# Fitting a helical minibinder to an Imm61 family immunity protein

The target, an Imm61 family immunity protein from Sinomonas albida, has this sequence: MGPDVFEPDVAAWVGRDGLSVDRDASSGRVVVQDSGGEIRFFLNSLPGGSITVTKSERSGTEQWECDLASTDALNHYFVELCGNSVRLREGLPGRLTFSIRMADIAPHASLRVVPGFENEELRREELTLNGSVVGVFKAWGSDSHWGVKASQYCSVSVKVLMDAYLSGDGAPFGLR

The starting design is a 64-residue minibinder: MKLSKKEKKERKKILRKFQKDMYPIVEMVAKELRSQGLLPFSAEEVMDFFDAAVDDLADGIDKL

Modelled complex:
């Protein structure tokens, strides 16, 4: 897996947030990191083309963030991750945010608790959207589901998502 | 007490202004607590919690 997993527009988007897409010398993995290397996102290839995203902070232990079923899911994830910082750097007011409450899950989306991760405070849930697995995301407590958030931003193309972050009103979503 | 549709909209408008004004403060506090090892969540996750809490309050206003 190489840096070309990012669409050229998404790689540029990540750069507008002040992050770089590099190769980690010690592991050979693609890494998305800030200029100081204080925050690093590692892309871990899995059999079948899935990608596990892990994060380290200040040289701390890598922590699981999500599993993404495709490069399309990966590109959506990083557009959302960087989106409000890009918006701020462009001088646009407000934030485009996505709910984590189950009631706000996108149409034709569902979450399934991953076996082995159901009885922990920080659970893992698999998102299916329009019949296809998008990825596995965090859930916490009674009603915090990052898969709900992903169901919303993955419901449009990467281009539509980027355009929403750069619009004055956040359409088709809306500002918070 | 029972609120009109206009009164509910006005109160939710105040709430959304509060939410917007608080974003830089919530982010700054979350980053500081995280940097000291006092918070198991990223600043982004804390912002998502904050948004969910505000949405819960907005729903509460609709029920008045």
């Amino acid at each position: 897996m190489g840096p070309d997993v990012f669409e050229p527009d998404v790689a540029a988007w990540v750069g507008r947030d002040g992050l770089s897409v590099d190769r980690d010398a010690s592991s050979g993995r693609v890494v998305v990191q800030d200029s100081g290397g204080e925050i690093r996102f590692f892309l871990n290839s899995l059999p079948g083309g899935s990608i596990t995203v892990t994060k380290s902070e200040r040289s701390g232990t890598e922590q699981w963030e999500c599993d993404l079923a495709s490069t399309d899911a990966l590109n959506h994830y990083f557009v959302e991750l960087c989106g409000n910082s890009v918006r701020l750097r462009e001088g646009l007011p407000g934030r485009l945010t996505f709910s984590i409450r189950m009631a706000d899950i996108a149409p034709h989306a569902s979450l399934r608790v991953v076996p082995g991760f159901e009885n922990e405070e920080l659970r893992r849930e698999e998102l299916t959207l329009n019949g296809s697995v998008v990825g596995v995301f965090k859930a916490w407590g009674s009603d915090s589901h990052w898969g709900v958030k992903a169901s919303q931003y993955c419901s449009v193309s990467v281009k539509v998502l980027m355009d929403a972050y750069l619009s004055g009103d956040g359409a088709p979503f809306g500002l918070r | 007490m029972k609120l009109s549709k206009k009164e509910k909209k006005e109160r939710k408008k105040i709430l959304r202004k509060f939410q917007k004004d608080m974003y830089p403060i919530v982010e700054m506090v979350a980053k500081e607590l995280r940097s000291q090892g006092l918070l198991p969540f990223s600043a982004e996750e804390v912002m998502d919690f904050f948004d969910a809490a505000v949405d819960d309050l907005a729903d509460g206003i609709d029920k008045l």

The site on the target spans helical W146 and K149, strand residues K55, E57, E65, K138 and W140, and loop residues R58, R95, T97, I100, R101, S144 and R176. It is rich in positive charge, with two tryptophans and an isoleucine offering nonpolar surface. The binder meets it with two helices and the loop between them, and helix 2 makes most of the contacts.

All structures and effects on binding described here are computed, and none comes from a laboratory experiment. Each trial is built on, and compared with, the best design so far, which I call the working design.

## Trial 1: D48Q

Our model suggests that D48Q hinders recognition of the target. The binder's D48, on helix 2, lies against target I100, W146 and K149, hydrogen bonding to the tryptophan and forming a salt bridge with the lysine. Glutamine is longer and uncharged, and with it the binder has no reliable placement. I infer that the short carboxylate anchors the helix here, and D48 stays.

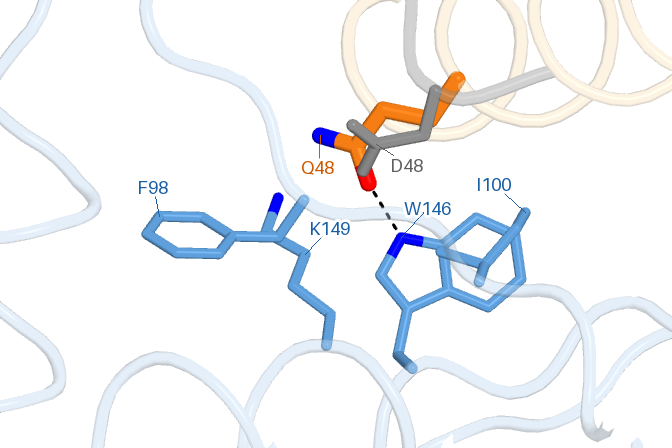
D48Q beside target I100, W146 and K149, with the old side chain in gray, the new one in orange and target residues in blue. Only one of the repeated predictions is pictured each time, with dashes for its possible hydrogen bonds; the discussion ignores those that don't recur across predictions.

## Trial 2: F41R/A52L

Should F41R/A52L be made, recognition is predicted to deteriorate. The binder's loop residue F41 originally rests on target W140, and its A52, on helix 2, sits against target I100 and R101. The variant does not dock convincingly. Arginine adds positive charge near an already basic site, and leucine may crowd the space alanine occupies, but either could be responsible. Neither is kept.

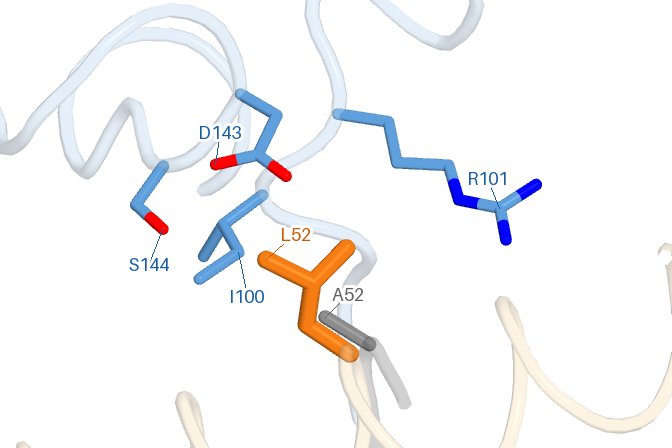
A52L with target I100, R101, D143 and S144.

## Trial 3: F49Y/D51S

The computed outcome for F49Y/D51S, against the working design, is a wash. On helix 2, binder F49 packs against target W140 and W146, whereas the more polar tyrosine only grazes I100, S144 and W146. Binder position 51 just brushes target T97 as either residue. Elsewhere, binder E44 gains a salt bridge to target K55 while binder D59 loses its own to R101, so gains and losses may cancel. The working design is unchanged.

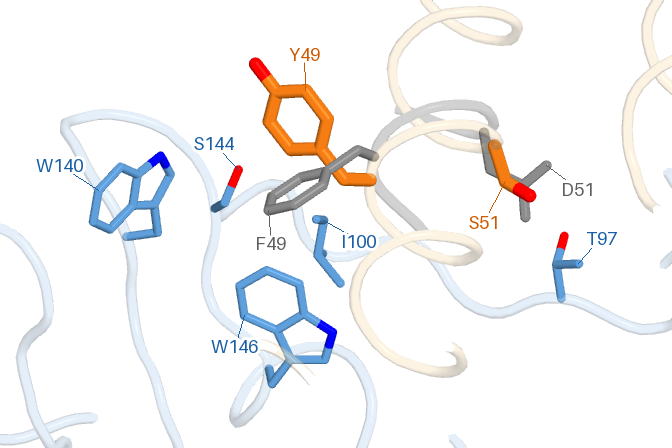
F49Y/D51S with target T97, I100, W140, S144 and W146.

## Trial 4: F41I/A52V

The bottom line on F41I/A52V is that predicted binding is essentially unaffected. The binder's I41 still covers target W140, and its V52 still meets target I100 and R101. Both positions apparently accept another nonpolar side chain, and position 41 seems not to need a ring. The pair is not carried forward.

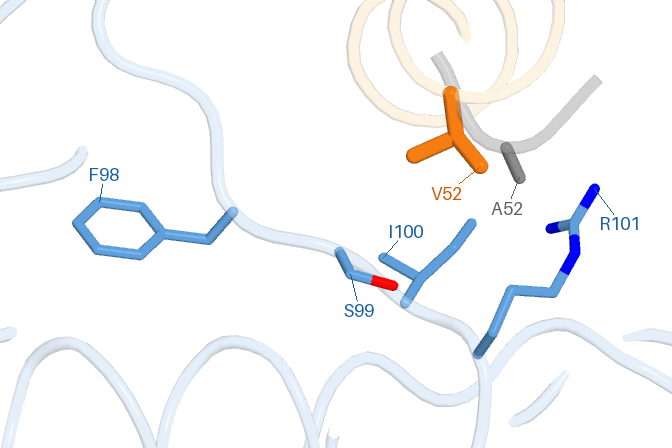
A52V with target F98, S99, I100 and R101.

## Trial 5: D48S/F49Y

D48S/F49Y yields a binder expected to grip the target less firmly than the working design does. Binder S48 still touches target W146 and hydrogen bonds to K149, but the salt bridge, the hydrogen bond to W146 and the contact with I100 are gone. Of the two target tryptophans, binder Y49 packs only against W140, and the whole binder shifts. Since F49Y was tolerated in trial 3, I suspect the missing carboxylate, although this pair does not isolate it. Both are dropped.

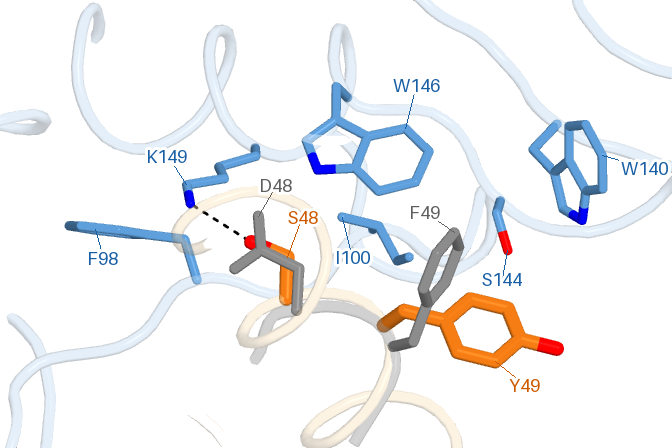
D48S/F49Y with target I100, W140, W146 and K149.

## Trial 6: Y23F/D48A

If the binder carries Y23F/D48A, it is predicted to bind less strongly. Binder Y23, on helix 1, lies against target R95, and phenylalanine removes only its hydroxyl. Alanine at binder position 48 can make neither polar bond to target W146 and K149. No dependable complex emerges, which fits the other replacements of D48, though Y23F may contribute. The working design stands.

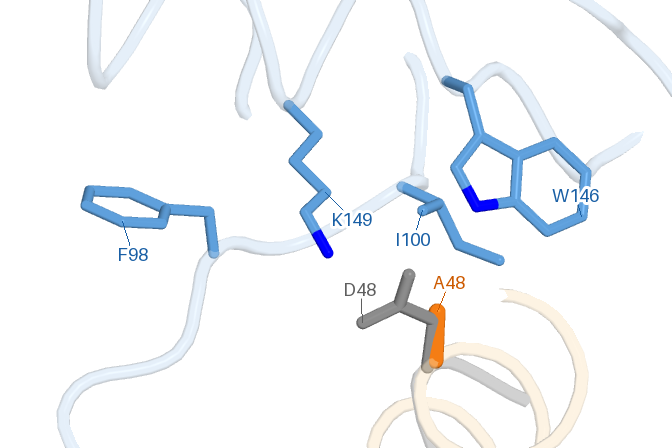
D48A with target F98, I100, W146 and K149.

## Trial 7: Q19E/R34K

Our model suggests that Q19E/R34K enhances recognition of the target. Both lie on the binder's helix 1. Q19 only skims target R176, whereas E19 forms salt bridges with R95 and R176. Binder D51 now pairs with both arginines too, and hydrogen bonds to R176 through a backbone contact. Meanwhile, binder R34's salt bridge to target E57 dwindles to a glancing contact with K34. The new charge pairs are the likelier source of the gain, but the substitutions are not tested separately. Both enter the working design.

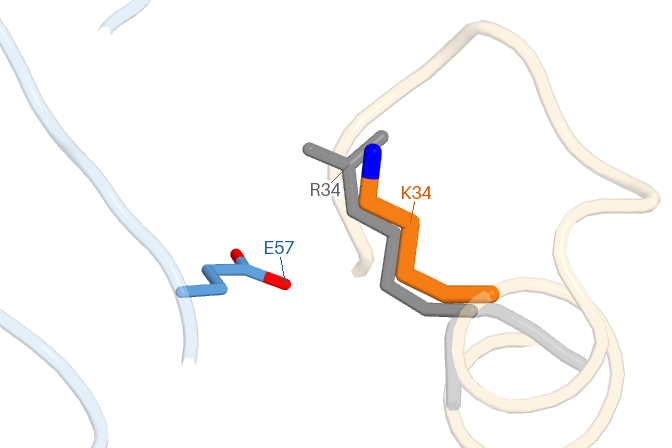
R34K with target E57.

## Trial 8: D55Y

Should D55Y be made, recognition is expected to deteriorate sharply. Binder D55, on helix 2, lies against target R101 and forms a salt bridge with R176. With tyrosine there, the binder finds no trustworthy position on the target. A small acid suits a spot flanked by arginines, and the likely trouble is lost charge, added bulk or both. D55 stays.

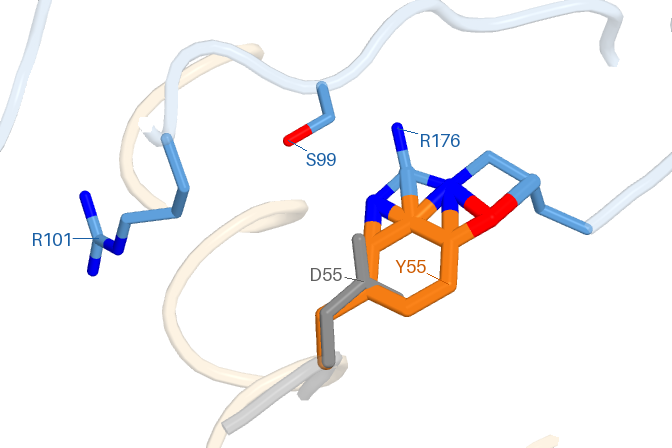
D55Y with target S99, R101 and R176.

## Trial 9: Y23E/S35K

The predicted outcome for Y23E/S35K, relative to the working design, is a gain. Where binder Y23 simply leans on target R95, E23 forms a salt bridge with it. Binder position 35, also on helix 1, makes no lasting target contact here as serine or lysine. Matching the arginine's charge is the natural explanation, although an indirect effect of K35 cannot be excluded. Both are carried forward.

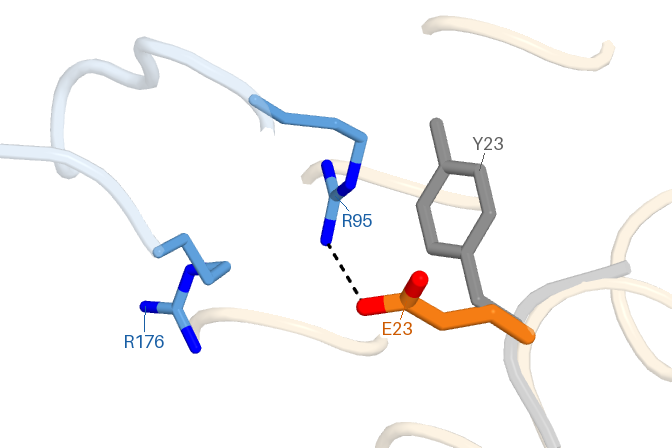
Y23E with target R95 and R176.

## Trial 10: E19Q/D55W

The bottom line on E19Q/D55W is much poorer predicted binding. Binder E19 and D55 each form a salt bridge with target R176, and both are lost: Q19 makes no persistent contact, and W55 merely lies against the arginine. Binder D51 also loses its salt bridge to target R95. The blame cannot be divided, but packing against R176 seems a poor exchange for balancing its charge. The working design keeps both acids.

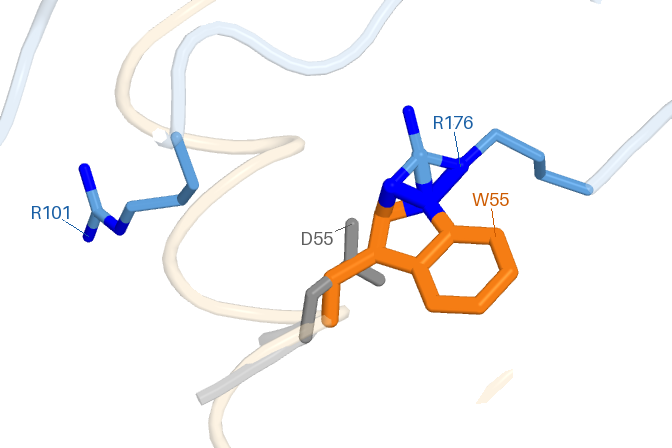
D55W with target R101 and R176.

## Trial 11: V29I

V29I yields a binder modelled to grip the target about as firmly as the working design. Binder position 29, on helix 1, has no stable target contact before or after, so the extra carbon has little to act on. Binder D55 picks up contact with target R101 to no evident benefit, and V29 is retained.

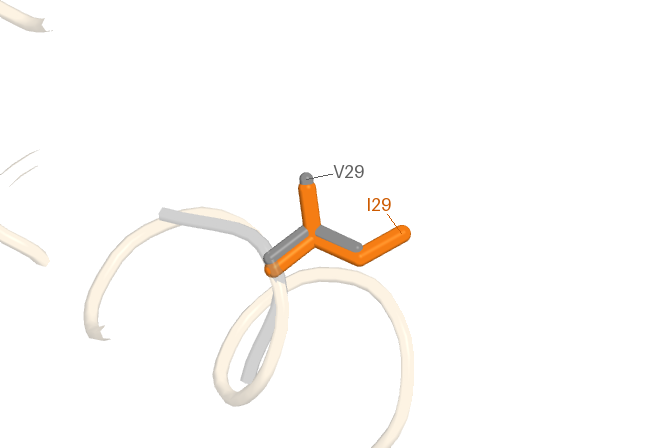
V29I, with no target residue near enough to be drawn.

## Trial 12: F49M

If the binder carries F49M, it is predicted to bind more strongly. Binder F49 at this stage contacts target W140, S144 and W146, while M49 packs only against W146. Nearby, binder E45 gains packing against target K138. The contacts alone do not explain the improvement. Perhaps flexible methionine lets helix 2 settle better than the rigid ring of phenylalanine or tyrosine does. F49M joins the working design.

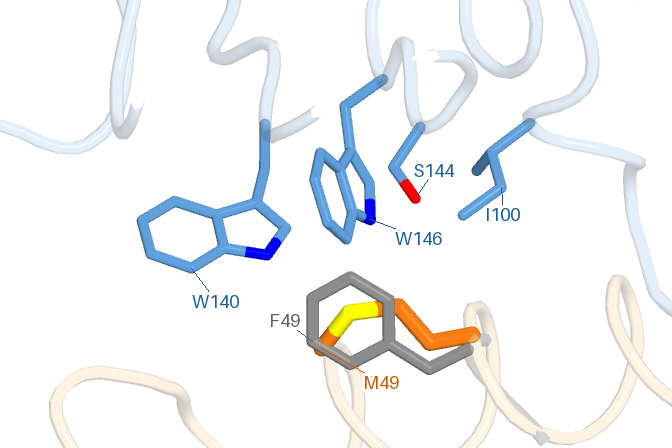
F49M with target I100, W140, S144 and W146.

## Trial 13: E44D/A52S

Our model suggests that E44D/A52S leaves recognition much as it is. Binder position 44, on helix 2, holds no steady contact with either acid. Binder S52 keeps alanine's contact with target I100 but loses that with R101. Serine is small, which may be why it is tolerated. Neither substitution is adopted.

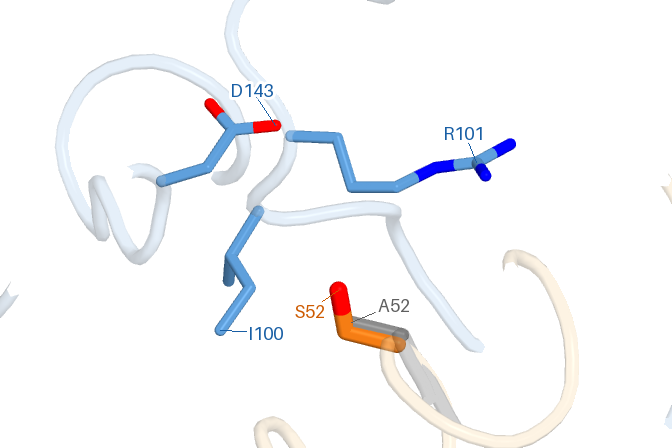
A52S with target I100, R101 and D143.

## Trial 14: E44D

Should E44D be made alone, recognition is predicted to continue about unaltered. The shorter acid keeps its charge and only brushes target L81, where the binder's glutamate has no regular partner. As in trial 13, binder K35 comes near the like-charged target R58 without apparent cost. Together, the two trials suggest that A52S is also close to neutral. E44 stays.

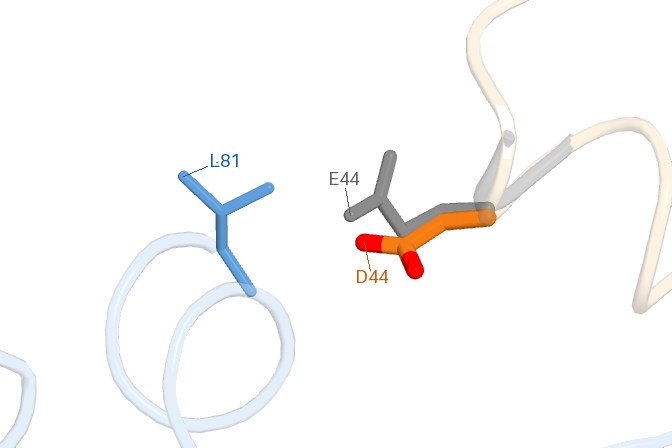
E44D with target L81.

## Trial 15: E10K

The modelled outcome for E10K, against the working design, is a wash. Binder position 10 lies early in helix 1 and engages the target with neither side chain. Reversing a charge this far from the site seems to matter little, and the substitution is not kept.

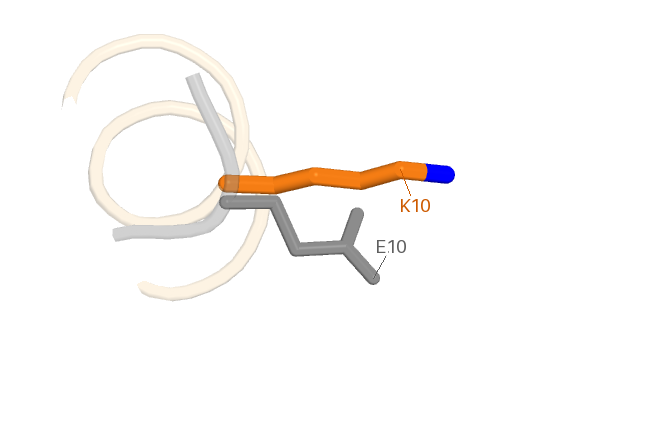
E10K, with no target residue near enough to be drawn.

## Trial 16: S42V/E45A

The bottom line on S42V/E45A is far poorer predicted binding. In the binder's loop, V42 packs against target K55, which serine hardly reaches. On helix 2, binder E45 packs against target K138 and W146 and forms a salt bridge with K138, but alanine retains only the W146 contact. Further along, binder A52 and D59 lose hold of target R101. I suspect that the K138 pairing outweighs any relief from removing an acid near target E65, though valine could also disturb the loop. Both are dropped.

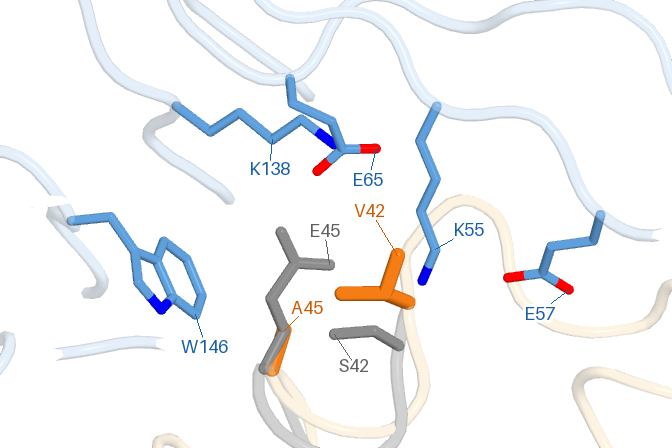
S42V/E45A with target K55, E57, E65, K138 and W146.

## Trial 17: E19N/D59H

E19N/D59H yields a binder expected to grip the target about as firmly as the working design. Binder N19 replaces the salt bridge to target R176 with a hydrogen bond, and binder K20 loses its bond to that residue's backbone. On helix 2, binder H59 gives up aspartate's salt bridge to target R101. Neither charge pair looks indispensable, perhaps because other binder acids serve the same arginines. This also cautions against crediting trial 7 to the charge of E19 alone. The working design is unchanged.

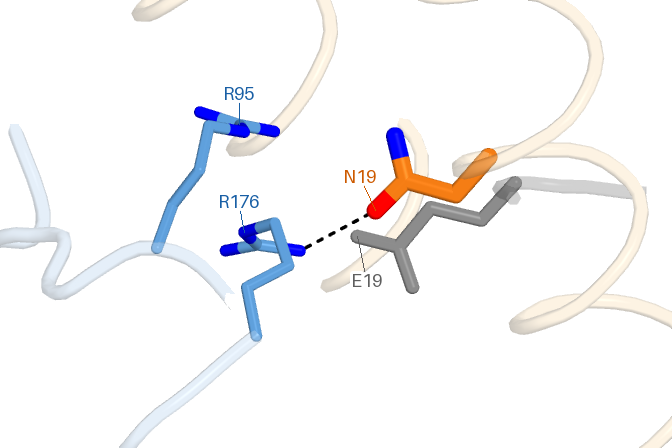
E19N with target R95 and R176.

## The resulting design

The best design overall carries Q19E/Y23E/R34K/S35K/F49M: MKLSKKEKKERKKILRKFEKDMEPIVEMVAKELKKQGLLPFSAEEVMDMFDAAVDDLADGIDKL

It is predicted to bind far better than the starting design, and its interface is modelled with confidence. In this complex, binder K35 also packs against target R58.

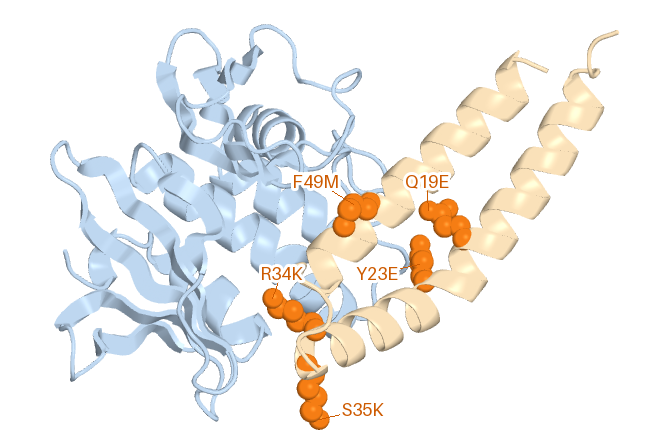
The whole final complex, with the target in pale blue, the binder in pale orange and side chains that differ from the start as orange spheres.

## What this target wants from a binder

The predictions favor an acidic binder face matched to the target's basic residues. On helix 2, they favor aspartate at 48 for target W146 and K149, aspartate at 55 for R176, and probably glutamate at 45 for K138. Binder E23 and D51 pair with target R95, D51 and E19 with R176, and D56 and D59 with R101. This network has some slack, since N19 and H59 together are tolerated.

Between the charges, the predictions favor methionine at binder position 49 against target W146, a nonpolar residue at 41 over W140, and a small residue at 52 beside I100. The modest changes at binder positions 10, 29 and 44 make little difference.

The predictions argue against replacing D48 with a neutral residue or putting a bulky aromatic at 55. Less certainly, because they come only in pairs, they also discourage alanine at 45, valine at 42, arginine at 41 and leucine at 52.